Mutating a nanobody against a LytTR family DNA-binding domain protein

The target was a LytTR family transcriptional regulator DNA-binding domain-containing protein from Aquirufa antheringensis.

Target sequence: MFVKDGFLFNRMSLRIKINDILWIKGLGNYSILILKNGRTYTSSRTLKVFELLLKEHGFIRPSKFSLVNLAYVIMPSKTPVSILQLKPTLEKIPVSRRRHAEIANLLLQYNS

Starting nanobody, numbered sequentially along the chain: EVQLVESGGGLVQAGGSLRLSCVASGIIIRGNNMAWYRQPPGNERDWVATIGGDETIYADSVKGRFTVSRDNAKNTLYLQMNSLEPEDTATYYCWDITNLIWGQGTLVTVSS

A model of the two together, with the target as the first chain:
Amino acid sequence: MFVKDGFLFNRMSLRIKINDILWIKGLGNYSILILKNGRTYTSSRTLKVFELLLKEHGFIRPSKFSLVNLAYVIMPSKTPVSILQLKPTLEKIPVSRRRHAEIANLLLQYNS
Amino acid sequence: EVQLVESGGGLVQAGGSLRLSCVASGIIIRGNNMAWYRQPPGNERDWVATIGGDETIYADSVKGRFTVSRDNAKNTLYLQMNSLEPEDTATYYCWDITNLIWGQGTLVTVSS
Repeated sequence: MFVKDGFLFNRMSLRIKINDILWIKGLGNYSILILKNGRTYTSSRTLKVFELLLKEHGFIRPSKFSLVNLAYVIMPSKTPVSILQLKPTLEKIPVSRRRHAEIANLLLQYNS
Repeated sequence: EVQLVESGGGLVQAGGSLRLSCVASGIIIRGNNMAWYRQPPGNERDWVATIGGDETIYADSVKGRFTVSRDNAKNTLYLQMNSLEPEDTATYYCWDITNLIWGQGTLVTVSS
């Protein structure tokens, strides 16, 4: 269940704050939320559902496999942007070729 | 069995130094993104430092005082902590970000 500042996983008595989500990994019909503190949670929701729910919260979709919180992206110094690197994990998230221009624009808007 | 085991914690006076170790077994840590996190008493787990390949990044609060390093031959991650302050008091955790595996933690107490 989505609430103002996060997601409620009532069956687990768990609240996940949007600002604590580092990125979300898509695995077919479900997703893994990866938090900045290193905890992970599996959701039966698809990555597309999370993309829609987080549309106004600074998340971008660099590929069909990933949804990334821009707050944690280390700004790339080179173009085209083919990889997003995350602070604090140094994880490298590929950007699909067809999304290079869209992701570059989103990064410029976020920094401006 | 895959394990990360931290050691080297203890009681130290402010201004002192400690070196933490994180020994990995059941996995090879070379090339993995590895991190140190800490949990101060009564608080959430906070990021300290990350090493990925040859890259290192540090939280602002520890930059210049802490150094993360890796000995691939010993399959061990290190955290050198210098100029320790009471606010560095925490349980320190090692995290293999690539494999999503946490250690059990080692307590560091810095007295004034």

All structures and binding effects described here were predicted by a model, and none was measured in an experiment.

The first candidate carried the nanobody mutations N33I, I51W and I57V, which together were computed to be unfavorable. In the starting design, N33 in CDR1 hydrogen-bonded to the backbone of target T89 and L90. In CDR2, I51 grazed target L90, and I57 lay against target K87, P88 and L90. The candidate could not be placed reliably on the target. Isoleucine cannot make asparagine's side-chain hydrogen bonds and tryptophan needs much more room, but neither effect was isolated.

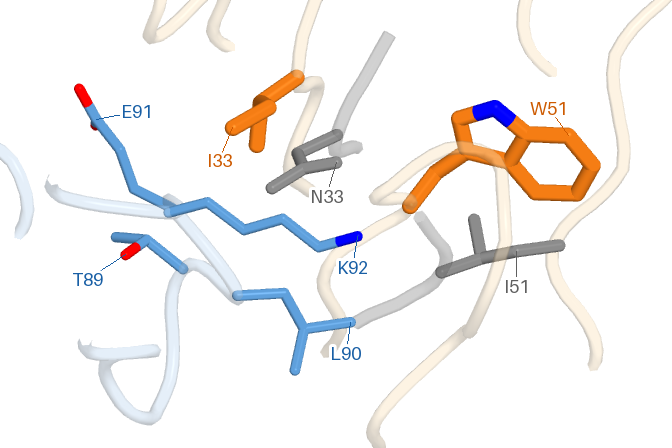
N33I and I51W near target T89, L90, E91 and K92, with old side chains in gray, new ones in orange and target residues in blue. Throughout, dashed lines are the polar contacts of just the one model drawn; the text counts only contacts that most of the models share.

G52L, E55D and W95K, also made in the starting design, were predicted to destabilize the complex. Binder G52 had just reached target L90, and binder E55 had hydrogen-bonded to target Q85. W95 in CDR3 had covered target G38 and T89. The new binding mode was uncertain. Glycine leaves an exposed patch that suits a flat ring, so a flexible, charged lysine may have been a poor substitute.

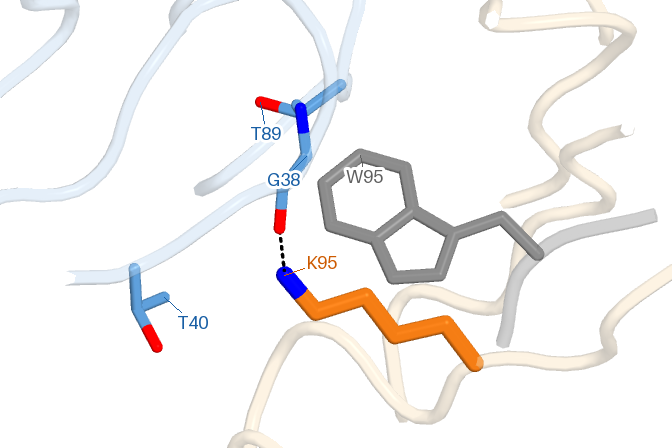
W95K beside target G38, T40 and T89.

Pairing T50L with W95S was computed to be unfavorable. T50 in CDR2 had hydrogen-bonded to the backbone of target P88 while resting against T89 and L90. Leucine has no hydroxyl for that bond, and serine offers little of tryptophan's surface. Either loss could explain why no dependable complex emerged.

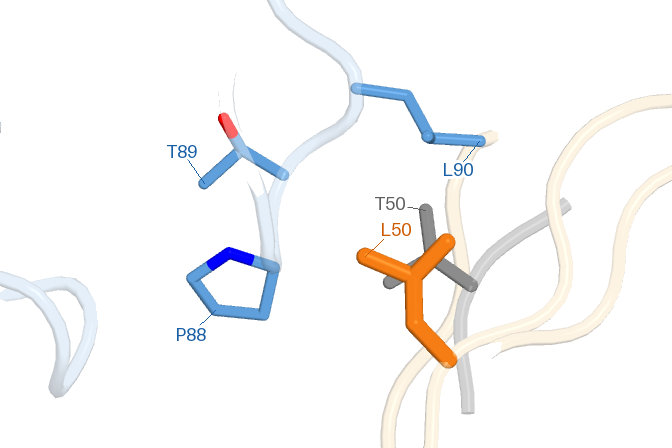
T50L beside target P88, T89 and L90.

The next candidate, I57L with I97V, was predicted to stabilize the complex and became the best design so far. Binder L57 still met target K87 and L90, though no longer P88. V97 in CDR3 lay against target T89 and E91, as isoleucine had. Both mutations kept a nonpolar side chain while adjusting its shape or size. A subtly better fit was plausible, although the contacts did not explain the gain.

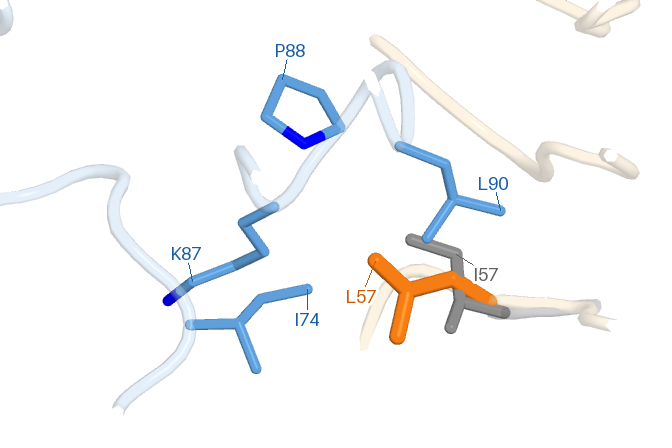
I57L with target I74, K87, P88 and L90.

On this new background, N33Y, E55F and L57W were computed to be strongly unfavorable. The original binder residues had supplied hydrogen bonds to the target's T89 and L90 backbone and to Q85, along with packing against K87 and L90. Three aromatic rings may have crowded this short stretch of target, and the model found no convincing arrangement for them.

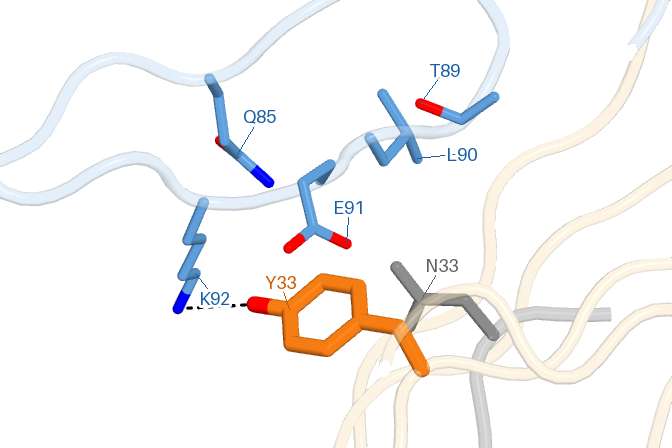
N33Y with target Q85, T89, L90, E91 and K92.

A large destabilization was predicted for N33D, E55D and W95R, with no well-defined complex. Aspartate resembles binder N33 in shape, but cannot donate a side-chain hydrogen bond and would bring negative charge near target E91. The mutations also shortened the binder's reach toward target Q85 and replaced the ring over target G38 with a charged group.

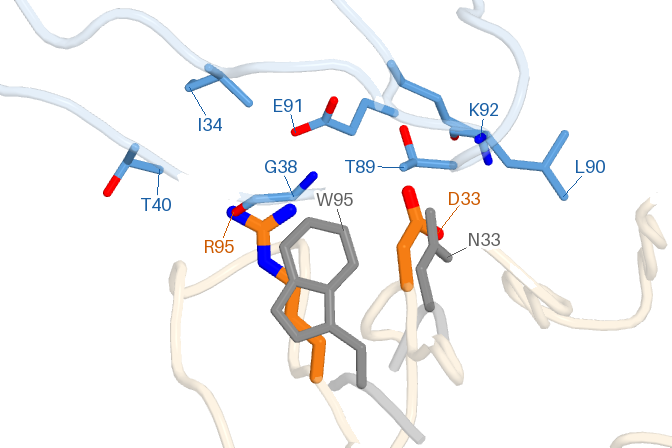
N33D and W95R among target I34, G38, T40, T89, L90 and E91.

T50I alone was computed to be highly unfavorable. Isoleucine keeps threonine's branching but replaces its hydroxyl with a larger, nonpolar ethyl group. The binder thus lost its means of hydrogen-bonding to the backbone of target P88, and its placement became uncertain. This single mutation suggested that position 50 needed a hydroxyl, a small side chain, or both.

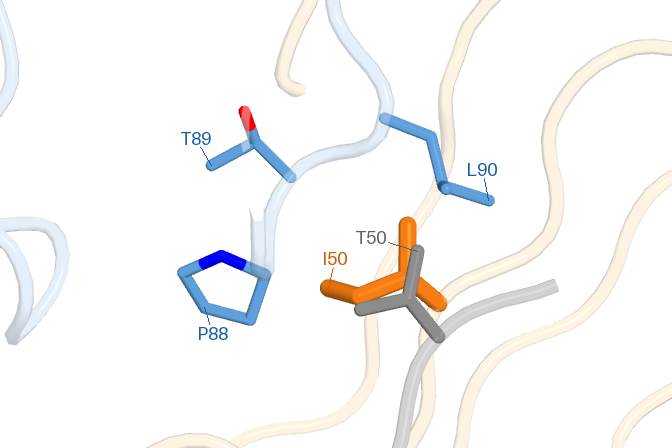
T50I next to target P88, T89 and L90.

Together, T50Y, E55L and W95Q were predicted to destabilize the complex severely, and no reliable structure resulted. Tyrosine has a hydroxyl, but at the far end of a ring, probably too distant to replace the bond from binder T50 to target P88. The hydrogen bond to target Q85 and the aromatic cover over target G38 were given up at the same time.

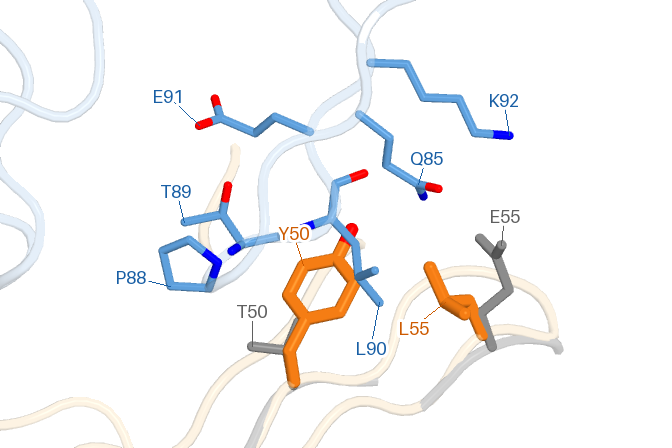
T50Y and E55L, laid onto the earlier design's pose, with target Q85, P88, T89 and L90.

T50S was computed to be about neutral and was not carried forward. Serine preserved the hydrogen bond to target P88 and the contacts with T89 and L90, so threonine's methyl group appeared dispensable. Elsewhere, binder N33 lost both backbone hydrogen bonds, while binder E44 no longer sat near the like charge of target D20. These changes may have offset each other.

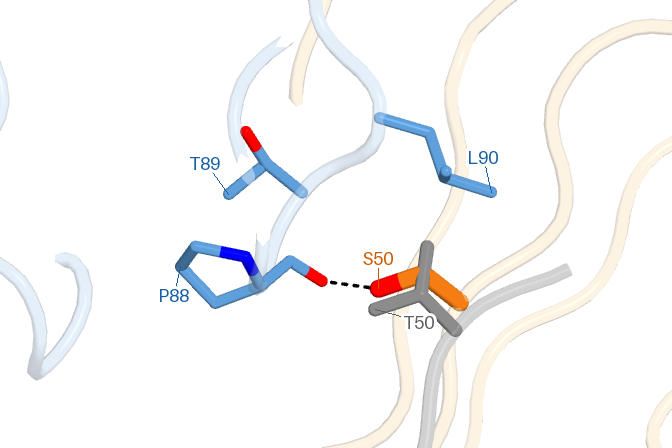
T50S next to target P88, T89 and L90.

The combination N33L, W95T and V97H was predicted to destabilize the complex greatly. It removed the binder's amide beside target T89 and L90, shrank the side chain over target G38, and put a polar ring where valine had met target T89 and E91. With the resulting structure in doubt, the individual effects could not be separated.

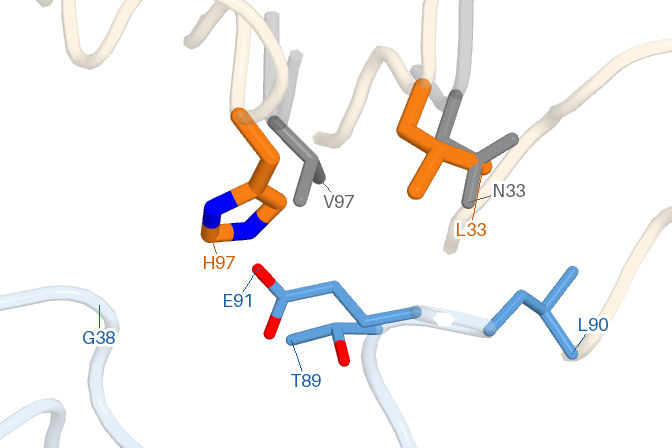
N33L and V97H with target G38, T89, L90 and E91.

N33E, I51M and G52K were likewise computed to be very unfavorable, leaving the binding mode unresolved. Binder I51 and G52 had made only glancing contact with target L90. A long, charged lysine may not have fitted where glycine sat, and glutamate at binder position 33 may have been repelled by target E91.

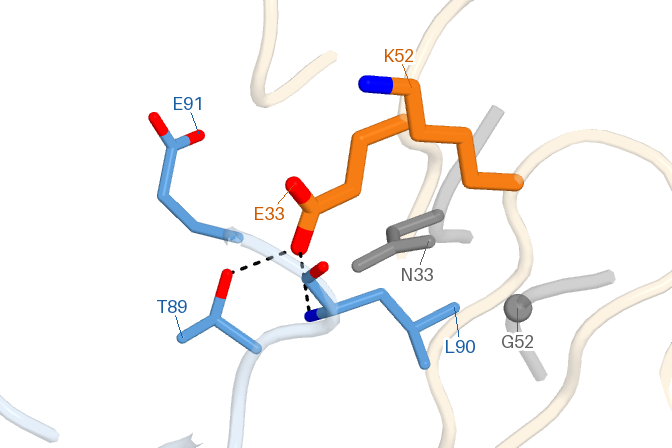
N33E and G52K near target T89, L90 and E91.

For E55Y, L57I and W95Y, the computed effect was unfavorable. L57I restored the starting residue beside target K87 and L90, while the tyrosines replaced the binder's partners for target Q85 and G38. The complex could not be modelled reliably. Keeping an aromatic ring at position 95 was therefore not enough in this combination.

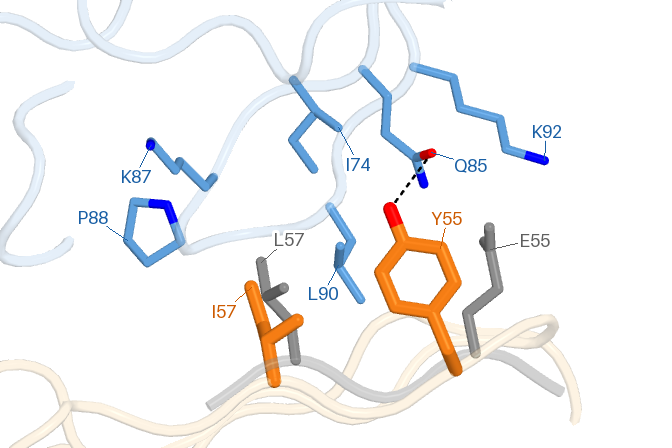
L57I and E55Y with target Q85, K87, P88 and L90.

The candidate with N33P, G52T and V97I was predicted to destabilize the complex substantially and had no settled placement. Proline removed the binder's hydrogen-bonding amide near target T89 and L90, threonine added bulk beside target L90, and isoleucine restored the starting residue against target T89 and E91. Any of these could have contributed.

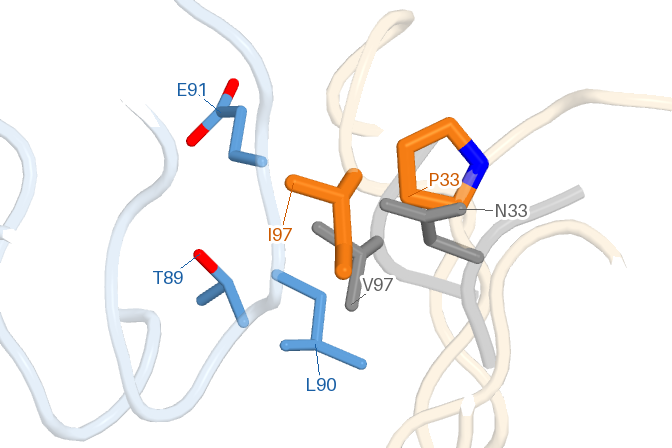
V97I and N33P with target T89, L90 and E91.

Combining N33P with T50S and N99D was computed to be favorable, giving a new best design so far. Binder P33 lay against target L90 and E91 in place of asparagine's hydrogen bonds, and binder S50 kept the bond to target P88. In CDR3, position 99 had no persistent target contact before or after, but L100 gained contacts with target I32 and I34. Binder W95 lost touch with target T89, and binder E44 no longer lay near target D20. The added hydrophobic packing may have helped, though no single mutation could be credited. Proline itself was evidently acceptable in this setting.

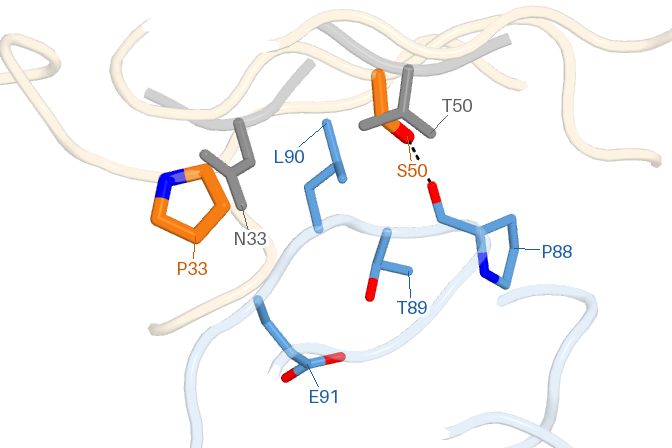
T50S and N33P with target P88, T89, L90 and E91.

Reverting one of these mutations with S50T was predicted to destabilize the complex strongly. Threonine still hydrogen-bonded to target P88 and touched T89 and L90, but binder P33 lost contact with target E91, and binder L100 with target I32. The extra methyl group may have shifted the binder enough to loosen both. An exchange that had been neutral earlier thus mattered greatly once P33 and D99 were present.

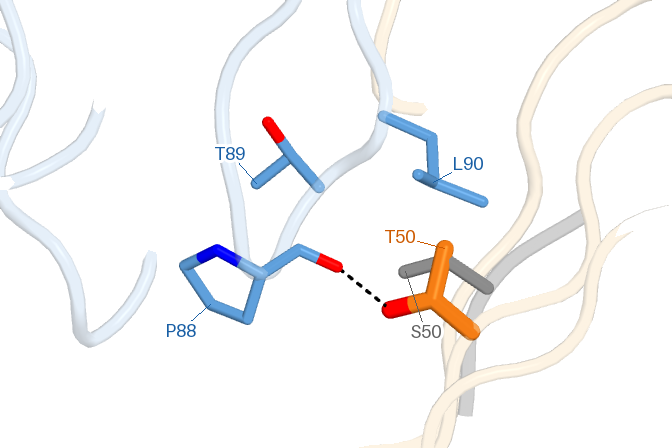
S50T beside target P88, T89 and L90.

With serine retained in the best design so far, S50A and L100E were tried and computed to be markedly unfavorable. Alanine removed the hydroxyl that bonded to target P88. Glutamate put a charge where leucine had nestled against target I32, I34 and T40, a largely nonpolar surface. Both were plausible reasons why no trustworthy structure was obtained.

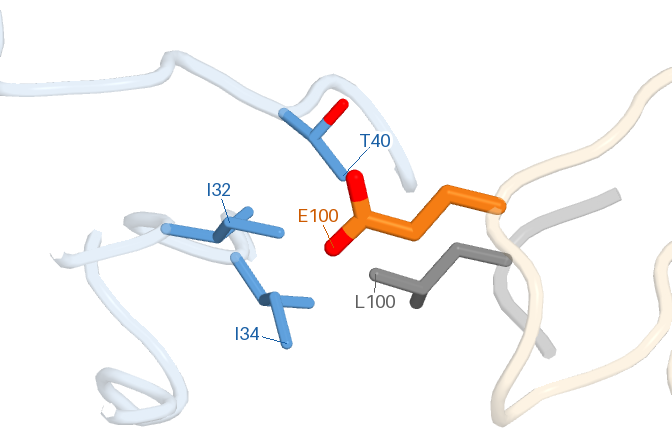
L100E, laid onto the earlier design's pose, with target I32, I34 and T40.

A large predicted destabilization also followed E55D with L57Q, and the binder's position became unclear. In the best design so far, E55 only brushed target Q85 and L90, whereas L57 sat against target P88 and L90. A polar amide probably suited those nonpolar side chains poorly, although shortening the binder's acidic residue may also have mattered.

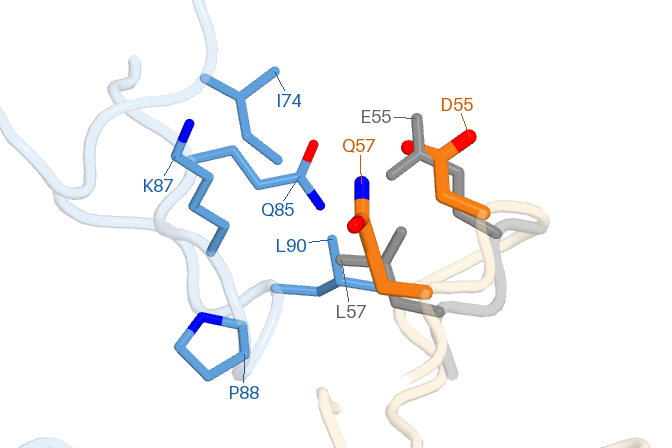
L57Q and E55D with target Q85, K87, P88 and L90.

S50N, G52Y and L57Q were computed to be strongly unfavorable as a group, again without a credible complex. Asparagine can donate a hydrogen bond, but may have been too large for serine's place beside target P88. Tyrosine added a ring near target L90, and glutamine again replaced the binder's nonpolar contact with target P88 and L90.

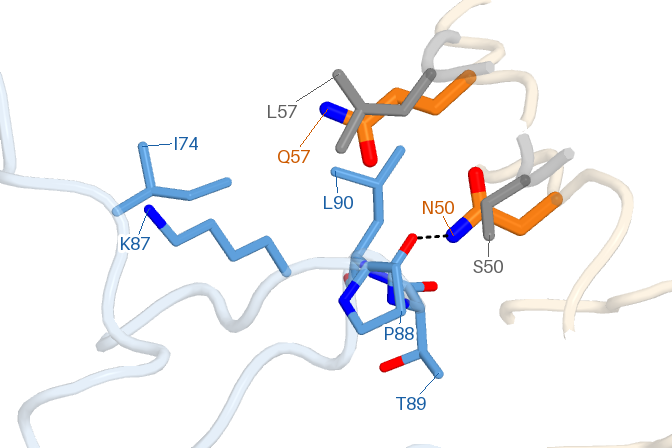
L57Q and S50N with target K87, P88, T89 and L90.

The single mutation P33A was predicted to stabilize the complex greatly and was kept. Alanine remained against target E91 but gave up proline's contact with target L90, so added contact at this position did not explain the gain. Alanine is smaller and restores a backbone NH, which may have relieved crowding or let the binder's backbone settle more comfortably.

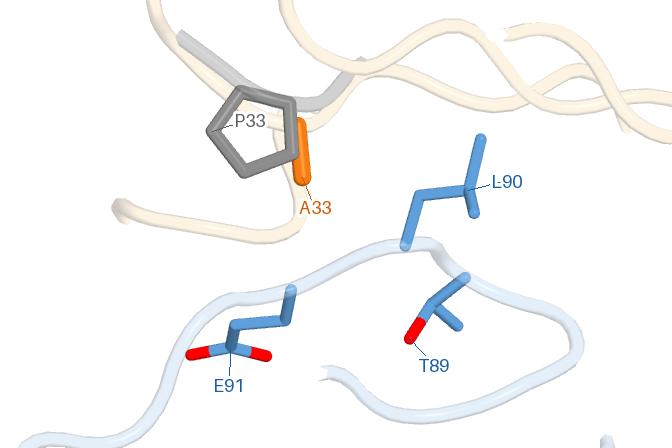
P33A beside target T89, L90 and E91.

This candidate was the best overall. It differed from the start by N33A, T50S, I57L, I97V and N99D, was computed to be far more favorable, and had a confidently predicted interface.

Final nanobody sequence: EVQLVESGGGLVQAGGSLRLSCVASGIIIRGNAMAWYRQPPGNERDWVASIGGDETLYADSVKGRFTVSRDNAKNTLYLQMNSLEPEDTATYYCWDVTDLIWGQGTLVTVSS

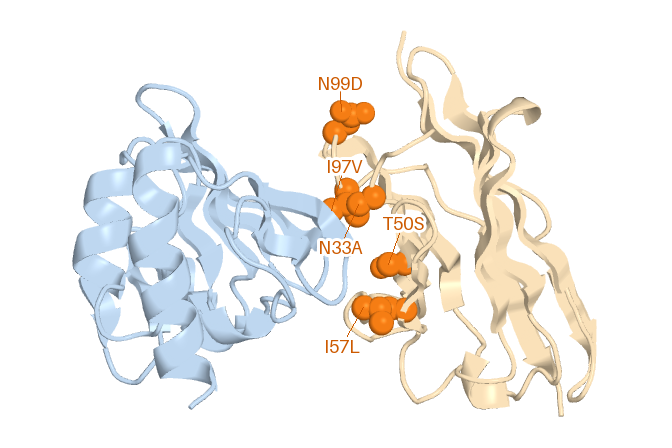
The whole final complex, with the target in pale blue, the binder in pale orange and side chains that differ from the start as orange spheres.

The predictions favored small side chains facing the target segment from P88 to E91, where a loop runs into a strand. Binder position 50 did best with serine, which hydrogen-bonded to the target's P88 backbone, while threonine's suitability depended on the other mutations present. Position 33 did best with alanine against target E91, and asparagine's hydrogen bonds were not required. Aliphatic residues completed this part of the interface, with binder L57 against target K87, P88 and L90, and binder V97 against target T89 and E91. Binder E55 hydrogen-bonded to target Q85.

The rest of the modelled interface used larger hydrophobic and aromatic groups. Binder W95 and framework W102 covered target G38, and binder L100 met target I34. Framework W47 rested on target P88, while framework Y37 hydrogen-bonded to the backbone of target K36 and lay against N37 and G38. These framework residues were never varied.

The predictions most directly disfavored a larger, nonpolar side chain at binder position 50. They also argued against bulky or acidic residues at 33, enlarging G52, replacing E55 or W95, and polar or charged residues at 57 and 100, though these changes were tried only in combinations. Overall, they favored small, closely fitting side chains beside the target's P88 to E91 segment, one well-placed hydroxyl, and nonpolar packing around them.